# Varying a nanobody against a Treponema winged helix protein

The surface this nanobody covers runs from a helix through a short loop and an exposed strand into a second helix, with another helix alongside. It belongs to a winged helix DNA-binding domain-containing protein from Treponema, and it offers backbone hydrogen-bonding groups, nonpolar patches and charges of both signs.

Target sequence: MSIPDNTETSFDHRLIDEQLSSRLRLAVMSVLIGCEKIEFTLLREKVNATDGNLTAHCKKLENAGYLKVEKLFVNRKPLTLYSVTDEGRKAVKNYIKQLTSLIE

Starting nanobody: QVQLVESGGGMVQPGGSLRLSCAASGFDFRFYAMSWVRRAPGKGPEWVSTIEWGRGITYYADSVKGRFTISRDNAKNTLYLQMNSLKPEDTALYYCARIMVWLRSGIEFSYWGQGTQVTVSS

Every structure and effect described here rests on computational prediction rather than measurement. Numbering is sequential along each chain and follows no antibody scheme.

In the starting complex, the binder's CDR3 pairs its backbone with target residues E36, K37 and E39. CDR1 lies against the target's I33, G34, R89, K93 and I96, while CDR2 reaches target residues including S30 and K46. Each mutant is built on and compared with the working design, the best so far, which is initially the starting nanobody.

## F31E+Y32H

What F31E+Y32H does is sharply reduce predicted binding. In CDR1, F31 rests against target residues I33, K93 and I96, and Y32 lies against the target's R89 and hydrogen-bonds to it. The mutant cannot be placed reliably, so its contacts are unknown. Lost packing is a plausible cause, but neither substitution can be singled out. Both are discarded.

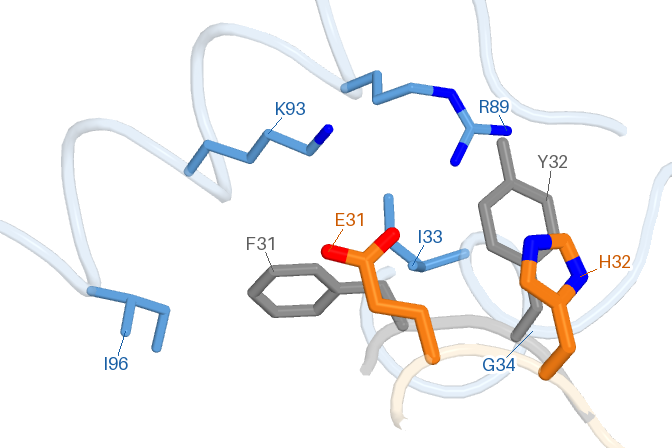
F31E+Y32H near target residues I33, R89, K93 and I96, with old side chains gray, new ones orange and the target's residues blue. The close-ups each come from a single predicted structure, whose polar contacts are dashed; some don't hold up in repeat predictions, and the text doesn't count them.

## W53Y

When W53Y enters the working design, predicted binding declines. W53, in CDR2, touches the target's S30, I33 and I96 and hydrogen-bonds to the S30 backbone. Tyrosine carries its polar group in a different place and may fit awkwardly, though the modelled complex is too uncertain to confirm this. Tryptophan stays.

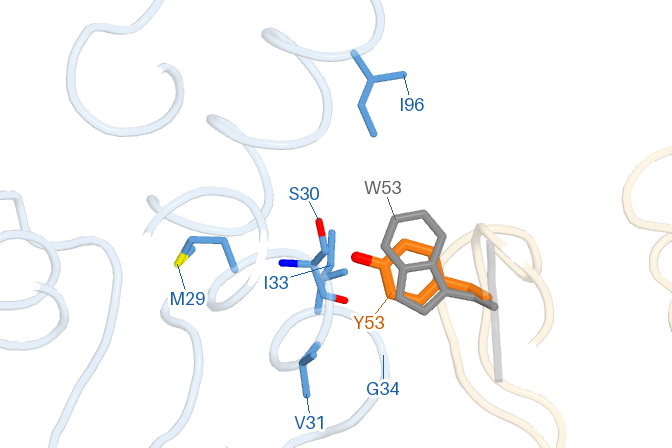
W53Y beside target residues S30, I33, G34 and I96.

## W102Q

In silico, W102Q is expected to leave affinity about the same. In CDR3, W102 pairs its backbone with the target's K37 and E39 and rests against I38, L42 and K46. Glutamine keeps the pairing and touches target C35 and I38. Elsewhere, binder W53 gains contact with target G34, and binder Y59 loses its hydrogen bond to K46. The preserved pairing may help explain the tolerance. The substitution is not kept.

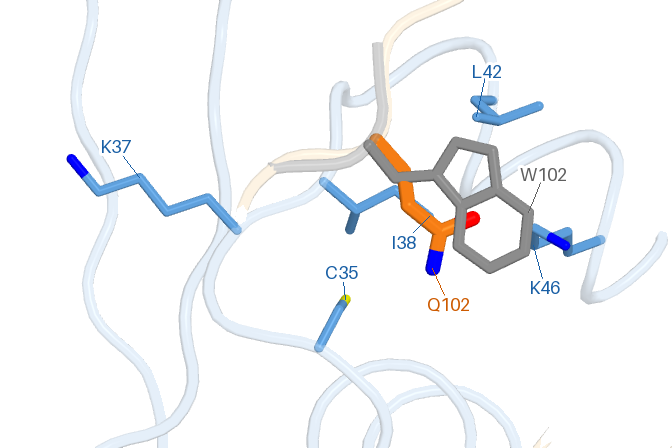
W102Q among target residues C35, I38, L42 and K46.

## M100G

The predicted binding outcome for M100G, against the working design, is a large gain. This CDR3 methionine leans on the target's E36 while its backbone bonds to E36 and K37. Glycine preserves the backbone bonds, and binder S110 now hydrogen-bonds to E36. Removing the side chain plausibly makes room for the glutamate to reach a polar partner. M100G joins the working design.

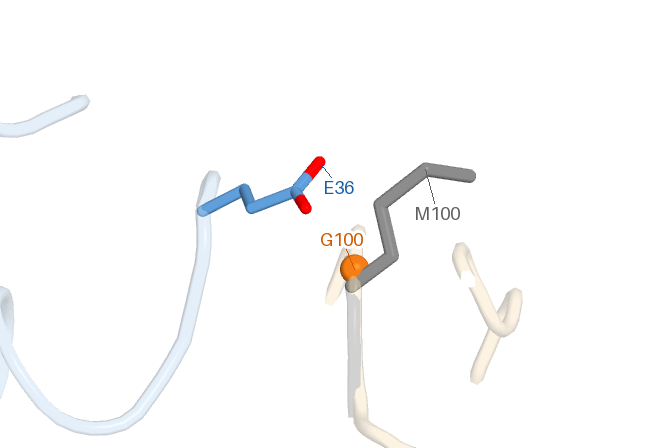
M100G next to target residue E36.

## G100D

G100D may render the nanobody a far weaker binder than the working design, according to the prediction. The backbone bonds survive, but aspartate puts a negative charge against the target's E36. Binder S110 loses its bond to E36, and binder I99 its packing against target C35. Repulsion and crowding probably both contribute, and glycine stays.

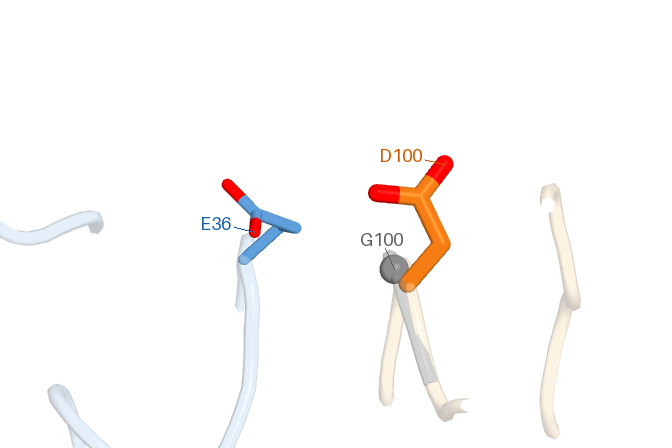
G100D next to target residue E36.

## G100W+V101D

Assuming the binder acquires G100W+V101D, the complex is predicted to be far less stable. These substitutions add bulk at the CDR3 glycine and charge at V101, which lies against the target's K37. An aspartate near a lysine might look attractive, but no dependable arrangement emerges in which to check the contacts. The pair is dropped.

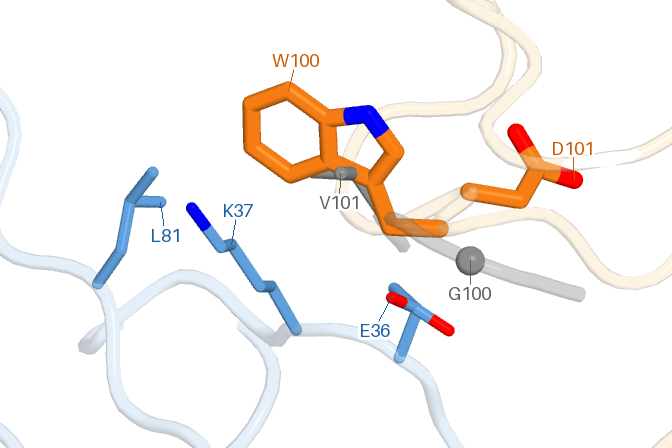
G100W+V101D with target residues E36, K37 and L81.

## Y32R

What Y32R does is boost predicted binding. The CDR1 tyrosine gives up its hydrogen bond and packing with the target's R89, and arginine settles against target C35 instead. It also brings a positive charge close to R89, which would normally be unfavorable. The C35 contact may compensate, though the contacts explain the gain only partly. Y32R is carried forward with M100G.

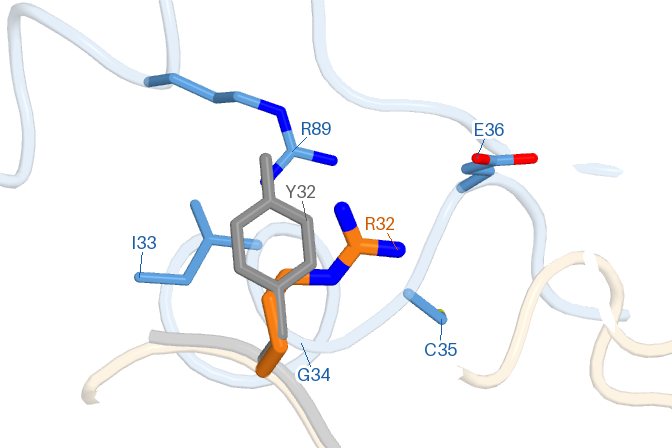
Y32R near target residues G34, C35, E36 and R89.

## W102F

When W102F is introduced, modelled binding declines. Phenylalanine keeps the backbone pairing and the contact with target I38, but trades L42 and K46 for C35. Binder Y59 loses its bond to K46, and binder R104 its packing against target T41. Glutamine makes much the same trade without penalty, so these contacts do not readily explain the decline. W102 stays.

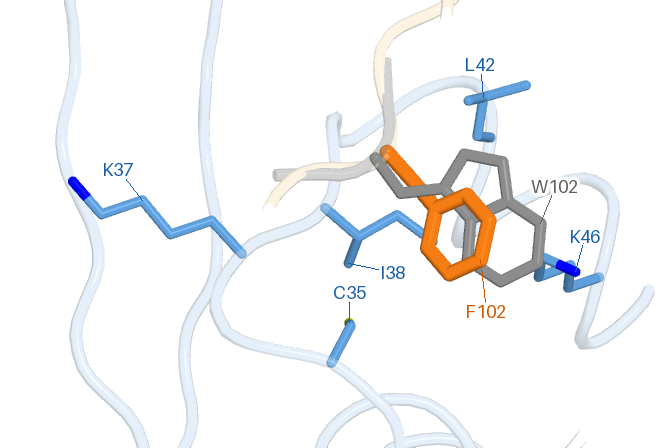
W102F among target residues C35, I38, L42 and K46.

## W53S

By computation, W53S should leave affinity roughly unchanged. Serine only grazes the target's S30, giving up tryptophan's packing and hydrogen bond. Meanwhile binder R32 gains contact with target G34 and a hydrogen bond to its backbone, which may offset the loss. A large ring thus seems dispensable here, and smaller size alone cannot explain the result for tyrosine. The working design retains W53.

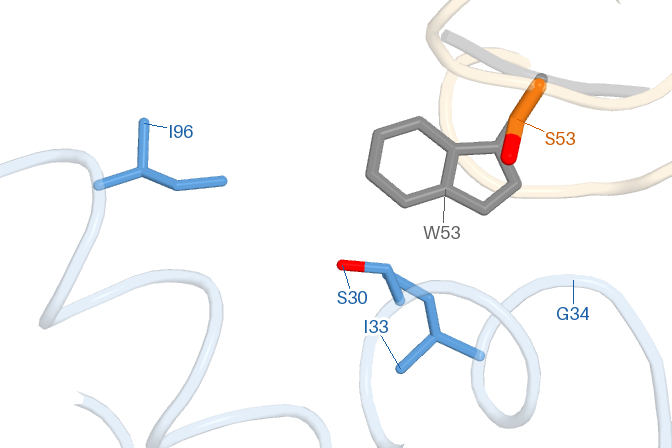
W53S beside target residues S30, I33, G34 and I96.

## W102N

For W102N, the computed binding outcome is a large loss. Tryptophan sits along the target's strand and reaches L42 and K46, whereas the asparagine mutant has no trustworthy placement. Asparagine is just one methylene shorter than the tolerated glutamine and may cover target I38 less well, but that is conjecture. The substitution is rejected.

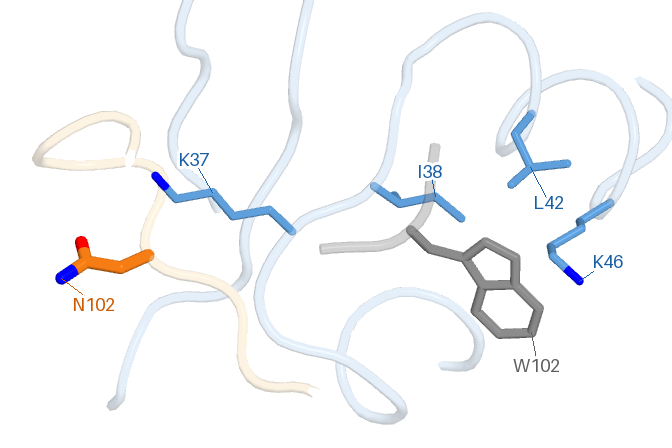
W102N laid onto the earlier design's pose, with target residues K37, I38, L42 and K46.

## R32K+R104E

R32K+R104E is predicted to render the nanobody far less potent at binding. In CDR3, R104 forms a salt bridge with the target's E45. Glutamate loses that bridge and sits near the like charges of target E39 and E45, although hydrogen bonds to E39 and T41 remain. In CDR1, lysine leaves target C35 for G34 and the backbone of I33. The charge reversal is a plausible cause, but its effect is not isolated. Both arginines stay.

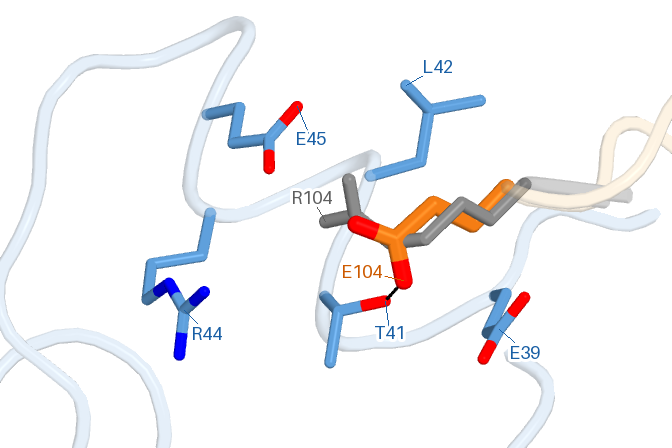
R104E with target residues E39, T41, R44 and E45.

## F31E+Y59R

If the binder acquires F31E+Y59R, the complex is expected to be far less stable. Binder E31 forms salt bridges with the target's R89 and K93 and still touches I33, but loses I96. In CDR2, R59 replaces a hydrogen bond to target K46 with a nearby like charge, and binder W53 loses its bond to target S30. The new salt bridges apparently cannot cover the combined costs. Neither substitution is kept.

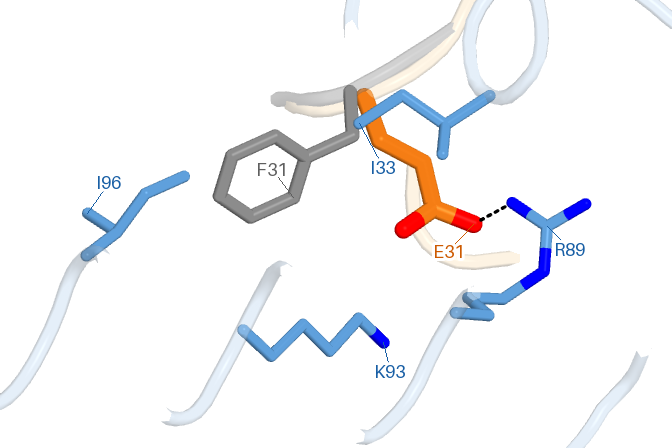
F31E with target residues I33, R89, K93 and I96.

## F31Y

What F31Y does, essentially, is leave predicted binding as it was. Tyrosine rests against the same target residues as phenylalanine: I33, K93 and I96. The shared ring seems to do the work, with the added hydroxyl finding no partner on the target. F31 stays.

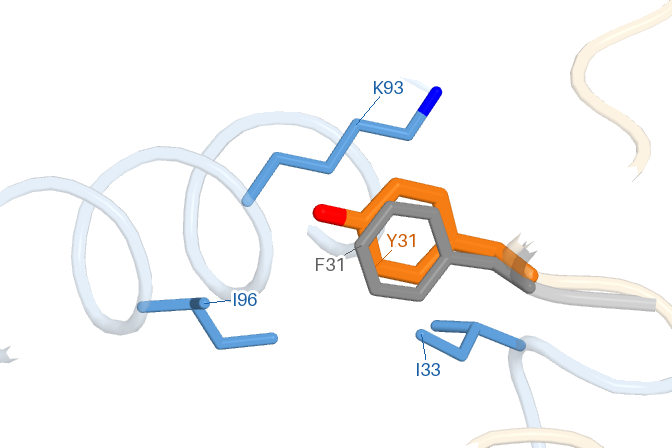
F31Y with target residues I33, K93 and I96.

## G100W

When G100W alone is introduced into the working design, predicted binding declines. Tryptophan keeps the backbone bonds and presses against the target's E36, which loses its bond to binder S110. Binder R32 and R104 also lose their packing against target C35 and T41, respectively. This suggests that even an uncharged side chain gets in the way here, and glycine is retained.

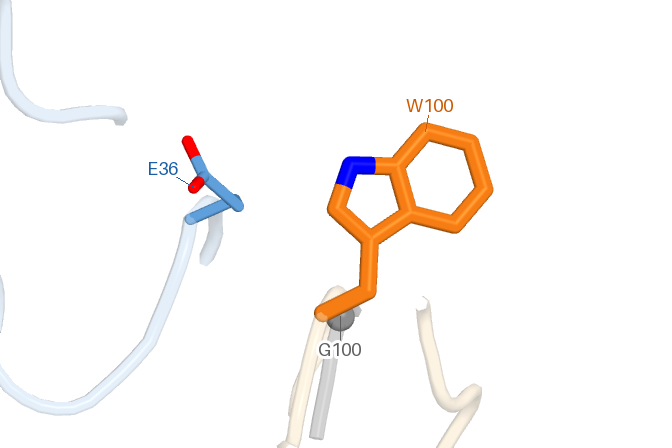
G100W next to target residue E36.

## W102M

In silico, W102M is not expected to alter affinity appreciably. Methionine maintains the backbone pairing and touches the target's C35, I38 and L42, though no longer K46. Binder Y59 loses its bond to K46, and binder R104 its packing against target T41. A flexible nonpolar chain seems an adequate stand-in for the ring, but the working design keeps W102.

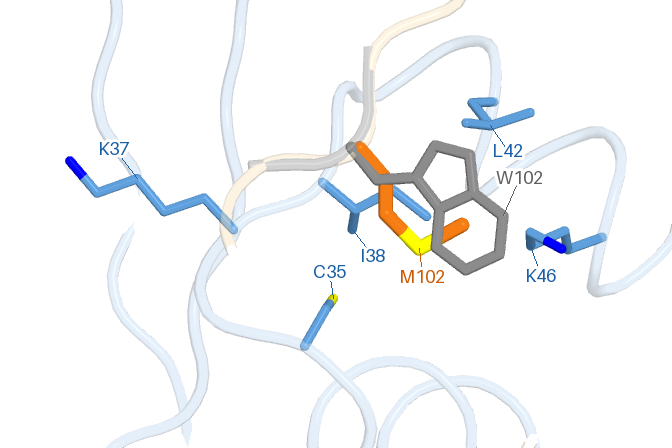
W102M among target residues C35, I38, L42 and K46.

## R32N+G100I

Against the working design, the predicted binding outcome for R32N+G100I is a large loss. Asparagine gives up arginine's contact with target C35 and only brushes G34. Isoleucine keeps the backbone bonds but leans on target E36, and the bond from binder S110 disappears again. That echoes other side chains at position 100, although either substitution could contribute. Both are discarded.

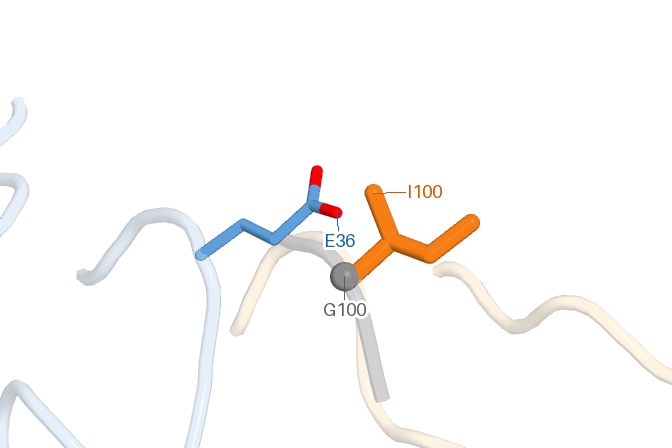
G100I next to target residue E36.

## A33F+I99V

A33F+I99V may make the nanobody a stronger binder, according to the prediction. In CDR1, A33 offers only a backbone hydrogen bond to the target's G34. Phenylalanine keeps it and adds packing against target V31, G34 and C35. In CDR3, position 99 makes only glancing contact before and after. Binder R32 also gains packing and a hydrogen bond at G34, while binder R104 loses packing against target T41. Better coverage of the helix end is a reasonable explanation, but the credit belongs to the pair, and both are carried forward.

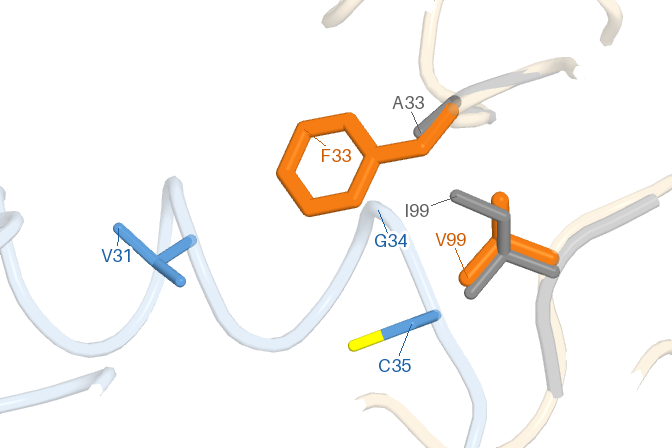
A33F+I99V with target residues V31, G34 and C35.

## Y59F

Assuming the binder acquires Y59F, the modelled complex is about as stable as before. Removing the hydroxyl from this CDR2 tyrosine eliminates its hydrogen bond to the target's K46, leaving only slight contact. The bond appears to matter little, perhaps because binder E52 already supplies K46 with a salt bridge. Y59 stays.

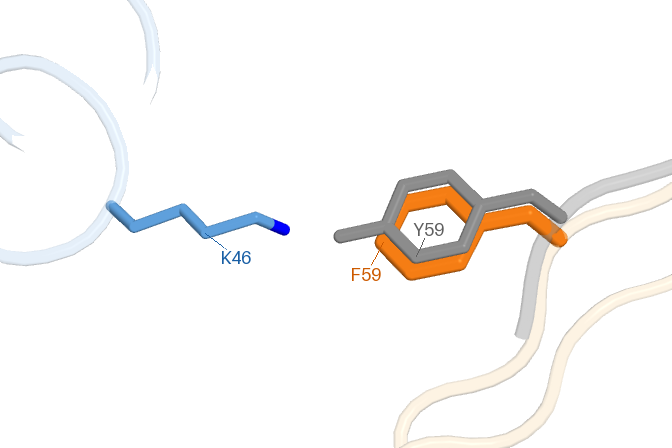
Y59F next to target residue K46.

## F33W

What F33W does is reduce predicted binding. Tryptophan keeps phenylalanine's contacts with the target's V31, G34 and C35 and reaches further, to I38 and K46. The added contacts do not explain a loss, though the larger ring may crowd the site. The working design keeps F33.

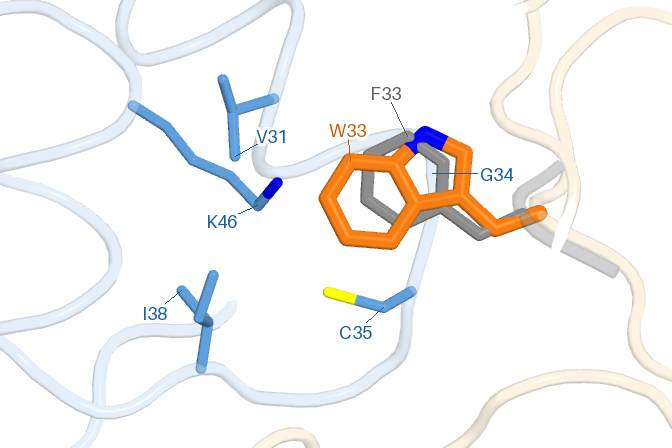
F33W with target residues V31, G34, C35, I38 and K46.

## The resulting design

The best design in the series carries Y32R+A33F+I99V+M100G. It is predicted to bind far better than the starting nanobody, and its interface is modelled with confidence.

Final sequence: QVQLVESGGGMVQPGGSLRLSCAASGFDFRFRFMSWVRRAPGKGPEWVSTIEWGRGITYYADSVKGRFTISRDNAKNTLYLQMNSLKPEDTALYYCARVGVWLRSGIEFSYWGQGTQVTVSS

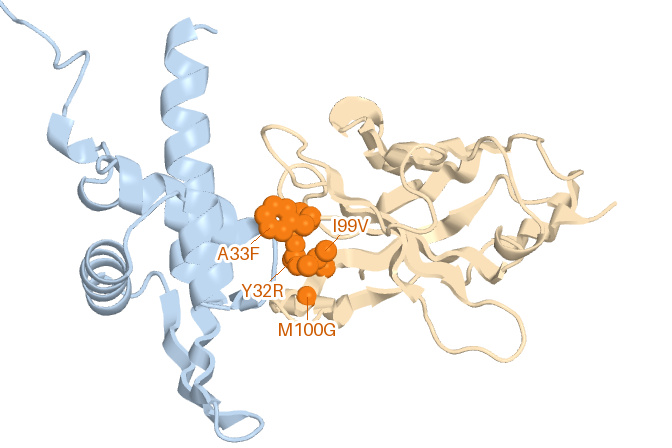
The whole final complex, with the target pale blue, the binder pale orange and side chains that differ from the start as orange spheres.

## What this target wants from a binder

The predictions favor a CDR3 whose backbone pairs with the target's E36, K37 and E39, with glycine at binder position 100. This appears to leave E36 accessible to polar partners, and in the final model it forms salt bridges with binder R32 and R98. At binder position 102, tryptophan, methionine and glutamine fare similarly over target I38, while phenylalanine does worse and asparagine far worse.

In CDR1, they favor phenylalanine or tyrosine at 31, arginine at 32, and phenylalanine at 33, introduced together with valine at CDR3 position 99. Binder D28, E52 and R104 form salt bridges with target K93, K46 and E45, respectively, though none is varied alone. CDR2 has some latitude, accepting serine at 53 and phenylalanine at 59.

The predictions argue against bulk or negative charge at binder position 100, tryptophan at 33 and tyrosine at 53. Acidic residues at 31, 101 and 104 and arginine at 59 also deserve caution, although they appear only in double mutants. Across this surface, added contacts alone are a poor guide to predicted binding.